# Side-chain replacements in a nanobody against an ArsR family regulator

The target was an ArsR family transcriptional regulator from Gammaproteobacteria.

Target sequence: MDSLTVCKALADDTRLCVLLLLLERGELCVCDLMDVLILSQPKVSRHLAMLRNADLVCSERRGQWMYYRLDPNLPAWVTSMLQAATQGYVARMQELTINSDNGGQPCCQTAC

Starting nanobody, numbered sequentially along the chain: EVQLVESGGGLVQAGGSLRLSCVASGITIENKFMAWYRQPPGNERDWVATIGGEYTSYADSVKGRFTVSRDNAKNTLYLQMNSLEPEDTATYYCWDTIRYIWGQGTLVTVSS

Predicted starting complex, target first:
């Protein structure tokens, strides 16, 4: 994993938001990401595939739903980049927090 | 071996306050993204709050009532909970969002 590959993955509002949300919350399913980002499932899935192909995220099936998280084996320099990036995206992250209702029920209980 | 041990839960009347603690060992929590989650009886875990560096964020249901903080010298994460409501009844967990390490939880019961 090299710095250019990581920088290219981060150079998109949607992909950066996905990574920072996963850093903030640990794991989210596709439905959570659709709701928070206000995007269609095909758009969210396309960005998730790009992040997975860059080895930045991994997925796990739980029942009929896919959950995503940051790759737990990410190098420290990558996790440090993401942590620093939150400082430059505070307003955007606050906007996303307002969009996400209190994760009171798994979004994947509804048909996605 | 990394351990997260929550404490400070108990029975409290509606409108009351509690301060939860999470003591970390085996990792240094300074500058890491650490989160509080809660699991209401019979329900899934809900995100409550996250702290990372100077970054803090809160679920809408607790915003203005709960405050996340940490004491780096004691390697301890805190959740100050004010104006507690019966809906805040849950087992509260702290969590390292990158490593997916969970504590054992501390029970908070808010009675009317």
């Amino acid at each position: 994993m090299d710095s250019l590959t990581v920088c290219k993955a981060l150079a998109d509002d949607t992909r950066l938001c996905v990574l920072l949300l996963l850093l903030e919350r640990g794991e989210l399913c596709v439905c959570d990401l659709m709701d928070v980002l206000i995007l269609s499932q095909p758009k969210v899935s396309r960005h998730l595939a790009m992040l997975r192909n860059a080895d930045l995220v991994c997925s796990e099936r739980r029942g009929q739903w896919m959950y995503y998280r940051l790759d737990p084996n990410l190098p420290a320099w990558v996790t440090s980049m993401l942590q620093a990036a939150t400082q430059g995206y505070v307003a955007r992250m606050q906007e996303l927090t307002i969009n996400s209702d209190n994760g009171g029920q798994p979004c994947c209980q509804t048909a996605c | 071996e990394v351990q997260l041990v929550e404490s400070g839960g108990g029975l409290v009347q509606a409108g009351g306050s509690l301060r939860l603690s999470c003591v970390a060992s085996g990792i240094t929590i300074e500058n890491k993204f650490m989160a509080w989650y809660r699991q209401p009886p019979g329900n899934e875990r809900d995100w409550v709050a996250t702290i990372g560096g100077e970054y803090t964020s809160y679920a809408d249901s607790v915003k203005g009532r709960f405050t996340v903080s940490r004491d780096n010298a004691k390697n301890t994460l805190y959740l100050q909970m004010n104006s507690l409501e019966p809906e805040d009844t849950a087992t509260y967990y702290c969590w390292d969002t990158i490593r997916y390490i969970w504590g054992q939880g501390t029970l908070v019961t808010v009675s009317s």

All structures and binding effects here are model predictions, and experiments might show something different.

Variant 1. The replacement Y55→P, in CDR2, was strongly disfavored by the calculation relative to the starting design, which served as the template. The binder's Y55 had made a hydrogen bond to target E24 and rested against E24, T86 and M93, all in helices. Proline offers neither an aromatic ring nor a hydroxyl, and it restricts the backbone. The variant could not be placed reliably on the target, so lost contacts and an altered loop were both possible causes.

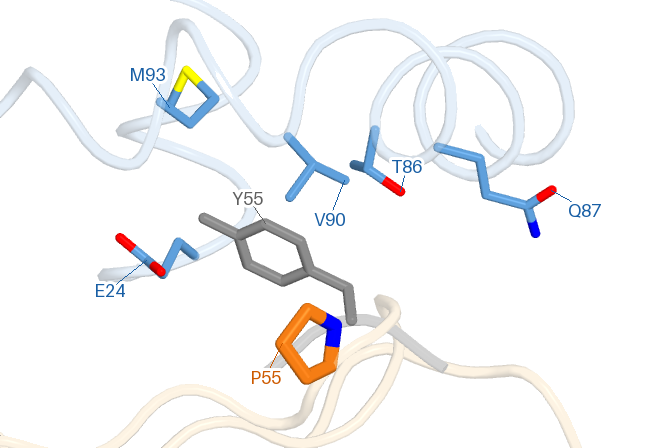
Y55→P is shown with the old side chain in gray, the new one in orange, and target E24, T86 and M93 among the residues in blue. Each close-up shows one of several predicted models, with close polar atoms joined by dashes; the description keeps to bonds found in a majority of the models.

Variant 2. N31→I, in CDR1, was predicted to be neutral. Asparagine and isoleucine each only grazed target Q83, and elsewhere the binder's Y37 gained some packing against target R25. A hydrophobic side chain at this edge of the interface apparently had little to bury itself against. The template kept N31.

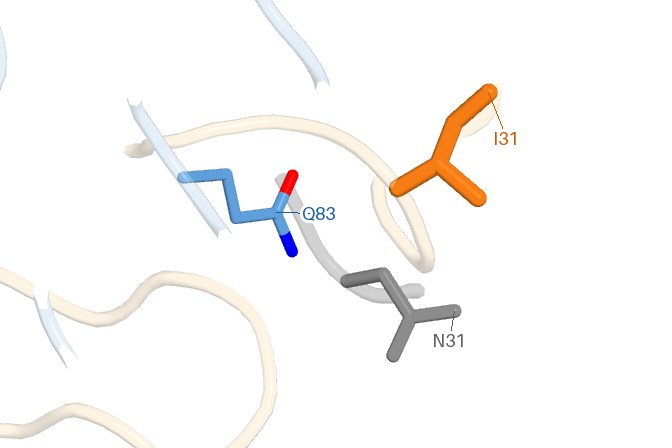
N31→I is shown beside target Q83.

Variant 3. With Y55→L in CDR2, the modelled interaction got weaker. Leucine made no lasting contact with the target, giving up both the tyrosine's hydrogen bond to E24 and its packing against E24, T86 and M93. The binder's framework residue W47 also lost its contact with target E24. Hydrophobic character alone therefore seemed insufficient at position 55, probably because leucine is shorter and has no polar tip. The template was unchanged.

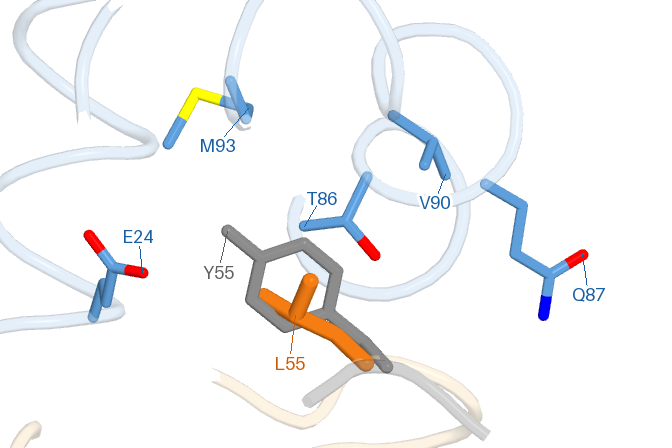
Y55→L is shown with target E24, T86, V90 and M93.

Variant 4. The CDR2 combination E54→L + Y55→S + A59→T was computed to be highly unfavorable and was discarded. In the template, E54 only brushed target Q87 and A59 had no persistent contact, which left Y55 as the one substantial interface residue among the three. Serine retains a hydroxyl but holds it much closer to the backbone, probably too far from target E24. No dependable binding geometry emerged, however, and the effects of the three replacements could not be separated.

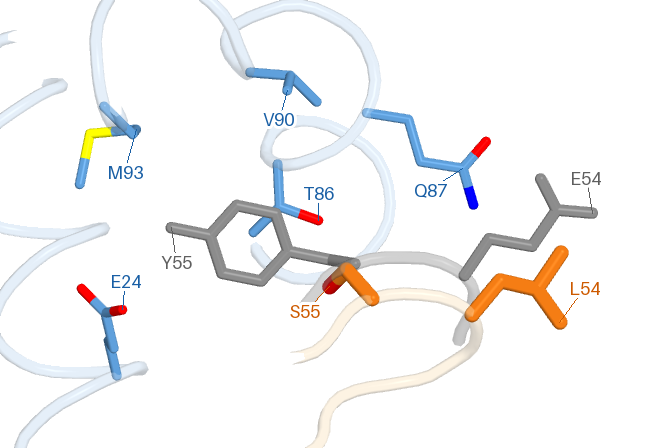
Y55→S and E54→L are shown with target E24, T86, Q87 and M93.

Variant 5. T97→H, in CDR3, was far inferior to the template by the score. The binder's T97 had hydrogen-bonded to the backbone of target L23 and lain against R25 and G26, where a target helix gives way to a loop. A small hydroxyl side chain suits such a close approach to the main chain. The larger imidazole ring may not have fitted, although the modelled complex was too uncertain to show this. Threonine stayed.

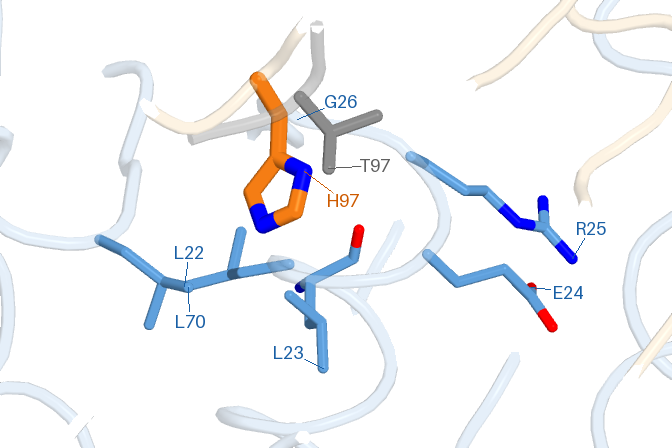
T97→H is overlaid on the template's pose near target L23, R25 and G26.

Variant 6. K32→S + F33→G + I98→W, spanning CDR1 and CDR3, was predicted to be severely deleterious. The template's F33 had packed against target L23, Q83 and T86, and its I98 against target L23 and T79, while its K32 scarcely reached Q83. Glycine removed one hydrophobic partner of L23 and tryptophan greatly enlarged the other. Either could have spoiled the fit against this helical surface, but there was no credible pose to distinguish them. None of the three was kept.

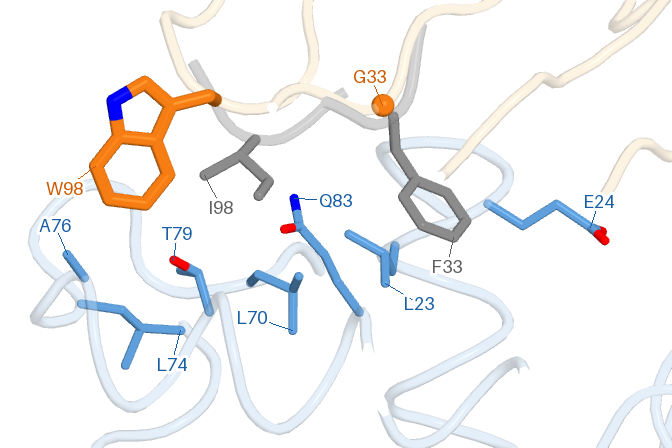
I98→W and F33→G are superimposed on the template's pose, with target L23, T79 and Q83.

Variant 7. Y55→K, in CDR2, made the modelled interaction much weaker and was not adopted. Lysine could in principle pair with the carboxylate of target E24, yet the calculation found no convincing bound arrangement. The likely lesson was that a flexible, charged chain could not stand in for a flat ring that also covered target T86 and M93. A complementary charge nearby does not necessarily repay lost packing.

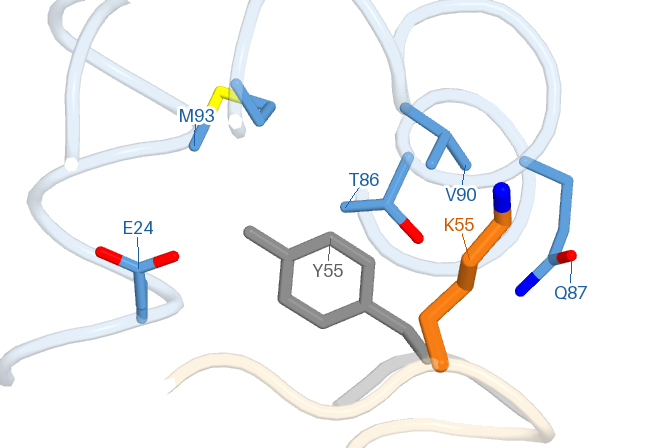
Y55→K is overlaid on the template's pose beside target E24, T86 and M93.

Variant 8. The calculation heavily disfavored F33→I + G52→S + Y55→T, in CDR1 and CDR2. Both of the binder's aromatic rings that had leaned on target T86 became shorter, β-branched side chains, while G52, in marginal contact with target Q87, acquired a side chain. Loss of aromatic surface was a plausible explanation, but the variant had no well-defined placement and no single replacement could be blamed. The template stood.

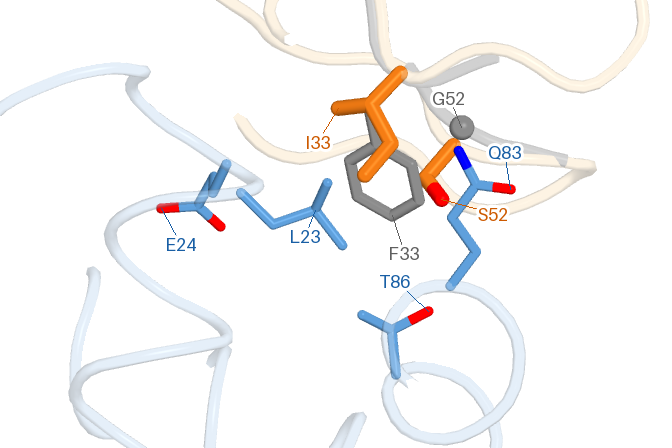
F33→I and G52→S are laid over the template's pose, with target L23, E24, Q83 and T86.

Variant 9. K32→S + F33→R + A59→Q, in CDR1 and CDR2, was computed to be very unfavorable. Of the three original binder residues, only F33 had engaged the target appreciably. Arginine is large, but in that position it would bring a charge next to the nonpolar side chain of target L23, where shedding water would be costly. This remained an inference, since the binding mode was unresolved, and the variant was dropped.

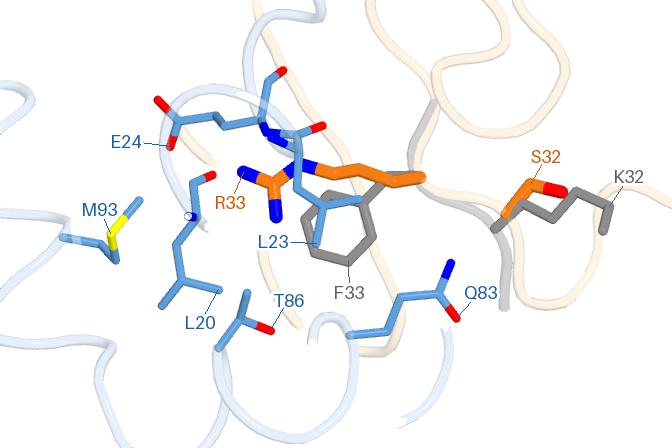
F33→R and K32→S are superimposed on the template's pose near target L23, Q83 and T86.

Variant 10. F33→I alone, in CDR1, was predicted to be strongly deleterious. Even this exchange of one hydrophobic residue for another left no trustworthy pose, so it was enough to cause a large loss without the other replacements of variant 8. The patch formed by target L23, Q83 and T86 seemed to need the reach and flat face of the phenyl ring. F33 remained in the template.

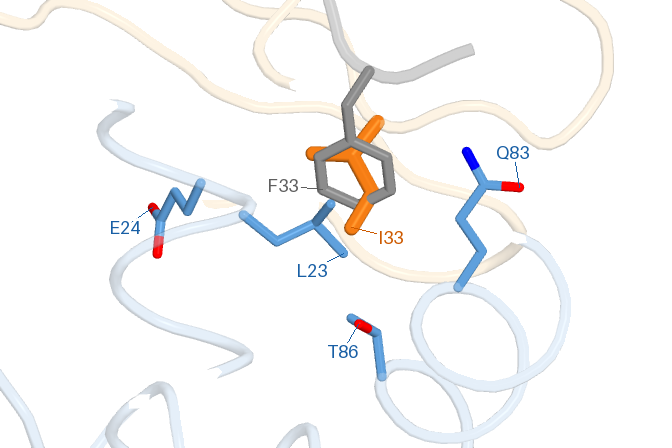
F33→I is shown with target L23, E24, Q83 and T86.

Variant 11. T50→I, in CDR2, was greatly inferior by the score. The binder's T50 had sat against target E24 and hydrogen-bonded to its backbone. Isoleucine preserves the β-branch but has an ethyl group in place of the hydroxyl, which would remove that bond and add bulk beside a polar main-chain group. Either effect might explain why the variant found no secure position on the target. The template kept T50.

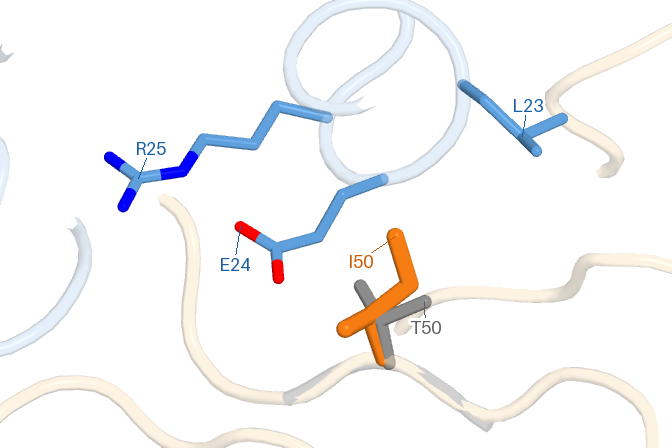
T50→I is overlaid on the template's pose next to target L23, E24 and R25.

Variant 12. With F33→N + G52→Y + Y100→N, one replacement in each CDR, the modelled interaction got far weaker. The binder's Y100 had hydrogen-bonded to the backbone of target G26 and packed against G26 and the strand residue R69. The variant lost this ring and that of F33, and added a bulky one where glycine had needed almost no room. Its contacts could not be read with confidence. Given variant 10, the loss of F33 may have been sufficient, so little could be concluded about the other two positions. The template did not change.

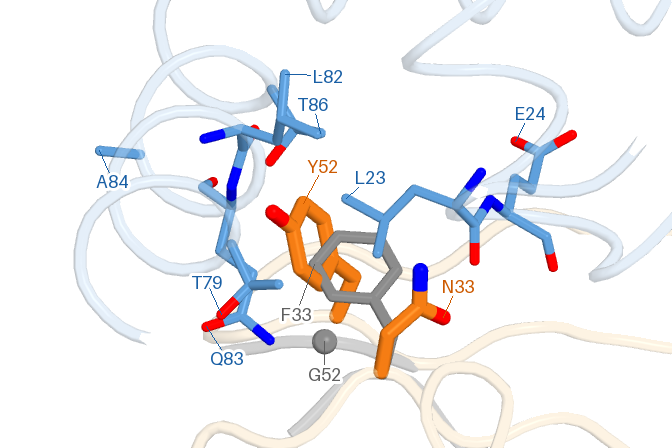
G52→Y and F33→N are laid over the template's pose, with target L23, T79, Q83 and T86.

Variant 13. T50→S + Y55→R + Y58→V, all in CDR2, was strongly disfavored by the calculation and was set aside. Two binder partners of target E24, T50 and Y55, changed together, whereas Y58 had only skimmed the target's T97. Serine and arginine can both donate hydrogen bonds, but they may have lacked the shapes needed to fit around E24. No reliable complex was available to check this.

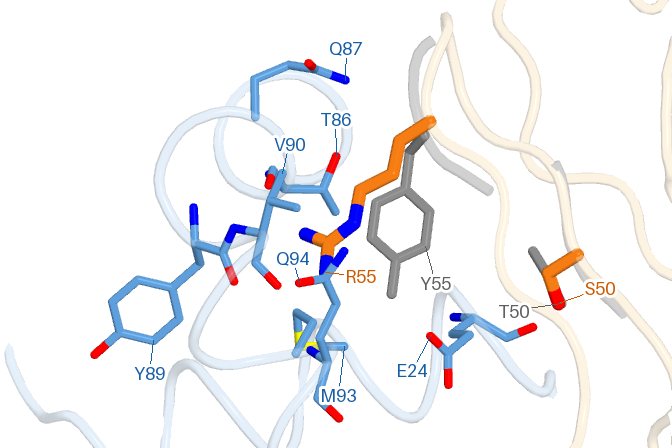
Y55→R and T50→S are superimposed on the template's pose near target E24, T86, M93 and Q94.

Variant 14. K32→N + I98→L + Y100→W, spanning CDR1 and CDR3, was predicted to be beneficial. The binder's W100 gave up the tyrosine's hydrogen bond and packing with target G26, but kept target R69 and reached E27. Its L98 held on to target T79 while losing L23, and N32 lacked even the faint contact that lysine had made with target Q83. The broad indole may have suited the long side chains of E27 and R69, though the contacts alone did not clearly explain the gain and no replacement was tested singly. All three were carried into the new template.

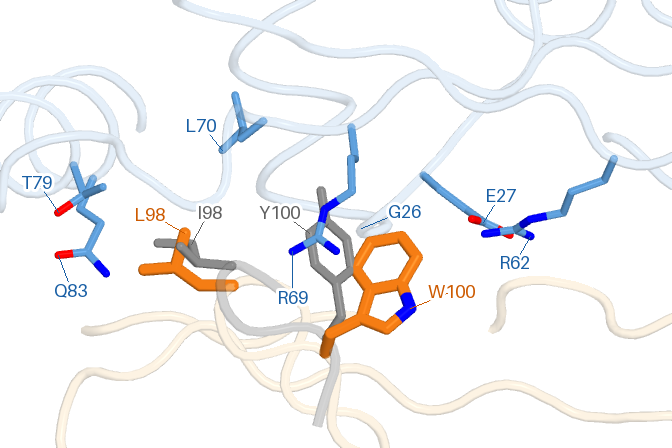
Y100→W and I98→L are shown with target G26, E27, R69 and T79.

Variant 15. S57→R, in CDR2, made the modelled interaction stronger than that of the new template. Serine had offered a hydrogen bond to target E24. Arginine formed a salt bridge with E24, lay along target E24, M93 and Q94, and hydrogen-bonded to the backbone of M93. Next door, the backbone of binder T56 gained a hydrogen bond to target Q94. These additions apparently outweighed the nearby positive charge of target R25. Unlike the basic residues tried at position 55, this one supplied a counter-charge for E24 while leaving the tyrosine in place. R57 joined the template.

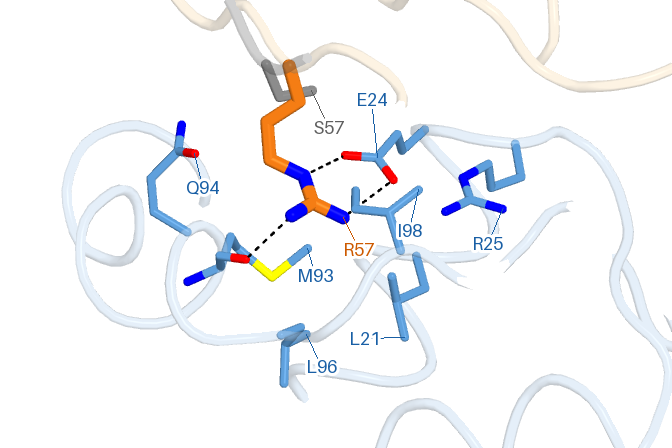
S57→R is shown with target E24, R25, M93 and Q94.

Variant 16. W95→F, in CDR3, was computed to be favorable relative to the template carrying R57. Tryptophan had packed against target R25 and G26, whereas the smaller phenylalanine touched them only lightly. The contacts therefore did not account for the improvement. A smaller ring might have eased crowding beside the target loop, but that was conjecture. F95 was retained.

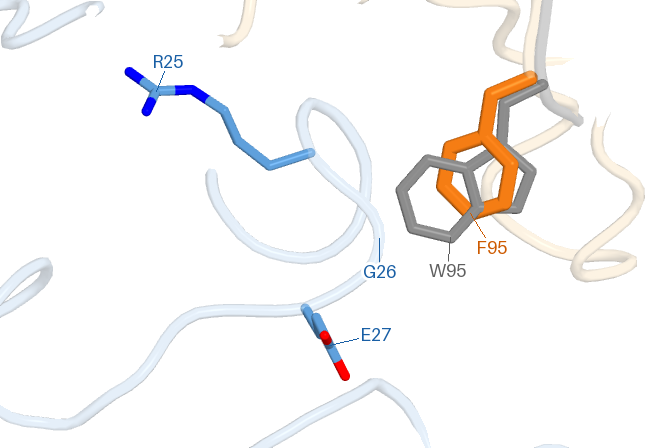
W95→F is shown beside target R25, G26 and E27.

The best design overall was variant 16, which carried K32→N + S57→R + W95→F + I98→L + Y100→W. It was far superior to the starting nanobody by the score, and its interface was predicted with confidence.

Final sequence: EVQLVESGGGLVQAGGSLRLSCVASGITIENNFMAWYRQPPGNERDWVATIGGEYTRYADSVKGRFTVSRDNAKNTLYLQMNSLEPEDTATYYCFDTLRWIWGQGTLVTVSS

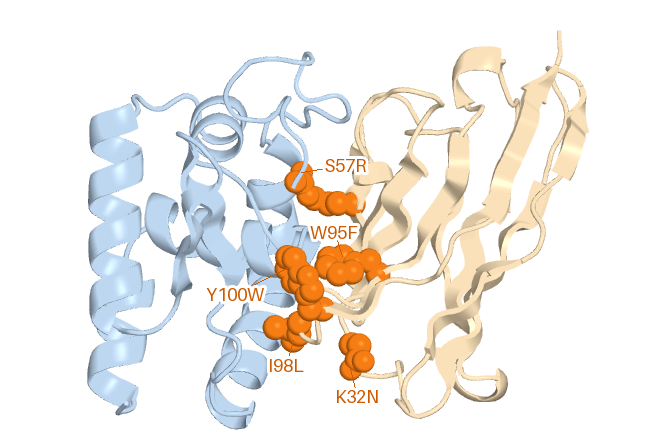
The whole final complex is shown with the target in pale blue, the binder in pale orange, and the side chains that differ from the start as orange spheres.

Taken together, the predictions favored a binder that surrounded target E24 and hydrogen-bonded to the backbone around it. In the final model, binder T97, T50 and Y37 bonded to the main chain of target L23, E24 and R25 respectively, with binder W47 packed alongside. Small hydroxyl-bearing threonines were preferred at binder positions 50 and 97 over the larger residues tried. The E24 side chain was best served by tyrosine at 55 together with arginine at 57, both of which also reached target M93.

Around that center, the calculation favored phenylalanine at binder position 33, against target L23, Q83 and T86, and phenylalanine over tryptophan at 95. Leucine at 98 and tryptophan at 100 were favored as a set with N32. In the final model, L98 touched target L23 as well as T79, and W100 covered target G26, E27 and R69. The predictions argued against removing the ring at binder position 33 or 55, putting bulkier residues without a hydroxyl at 50 or 97, or introducing a charge at the expense of a well-packed aromatic side chain.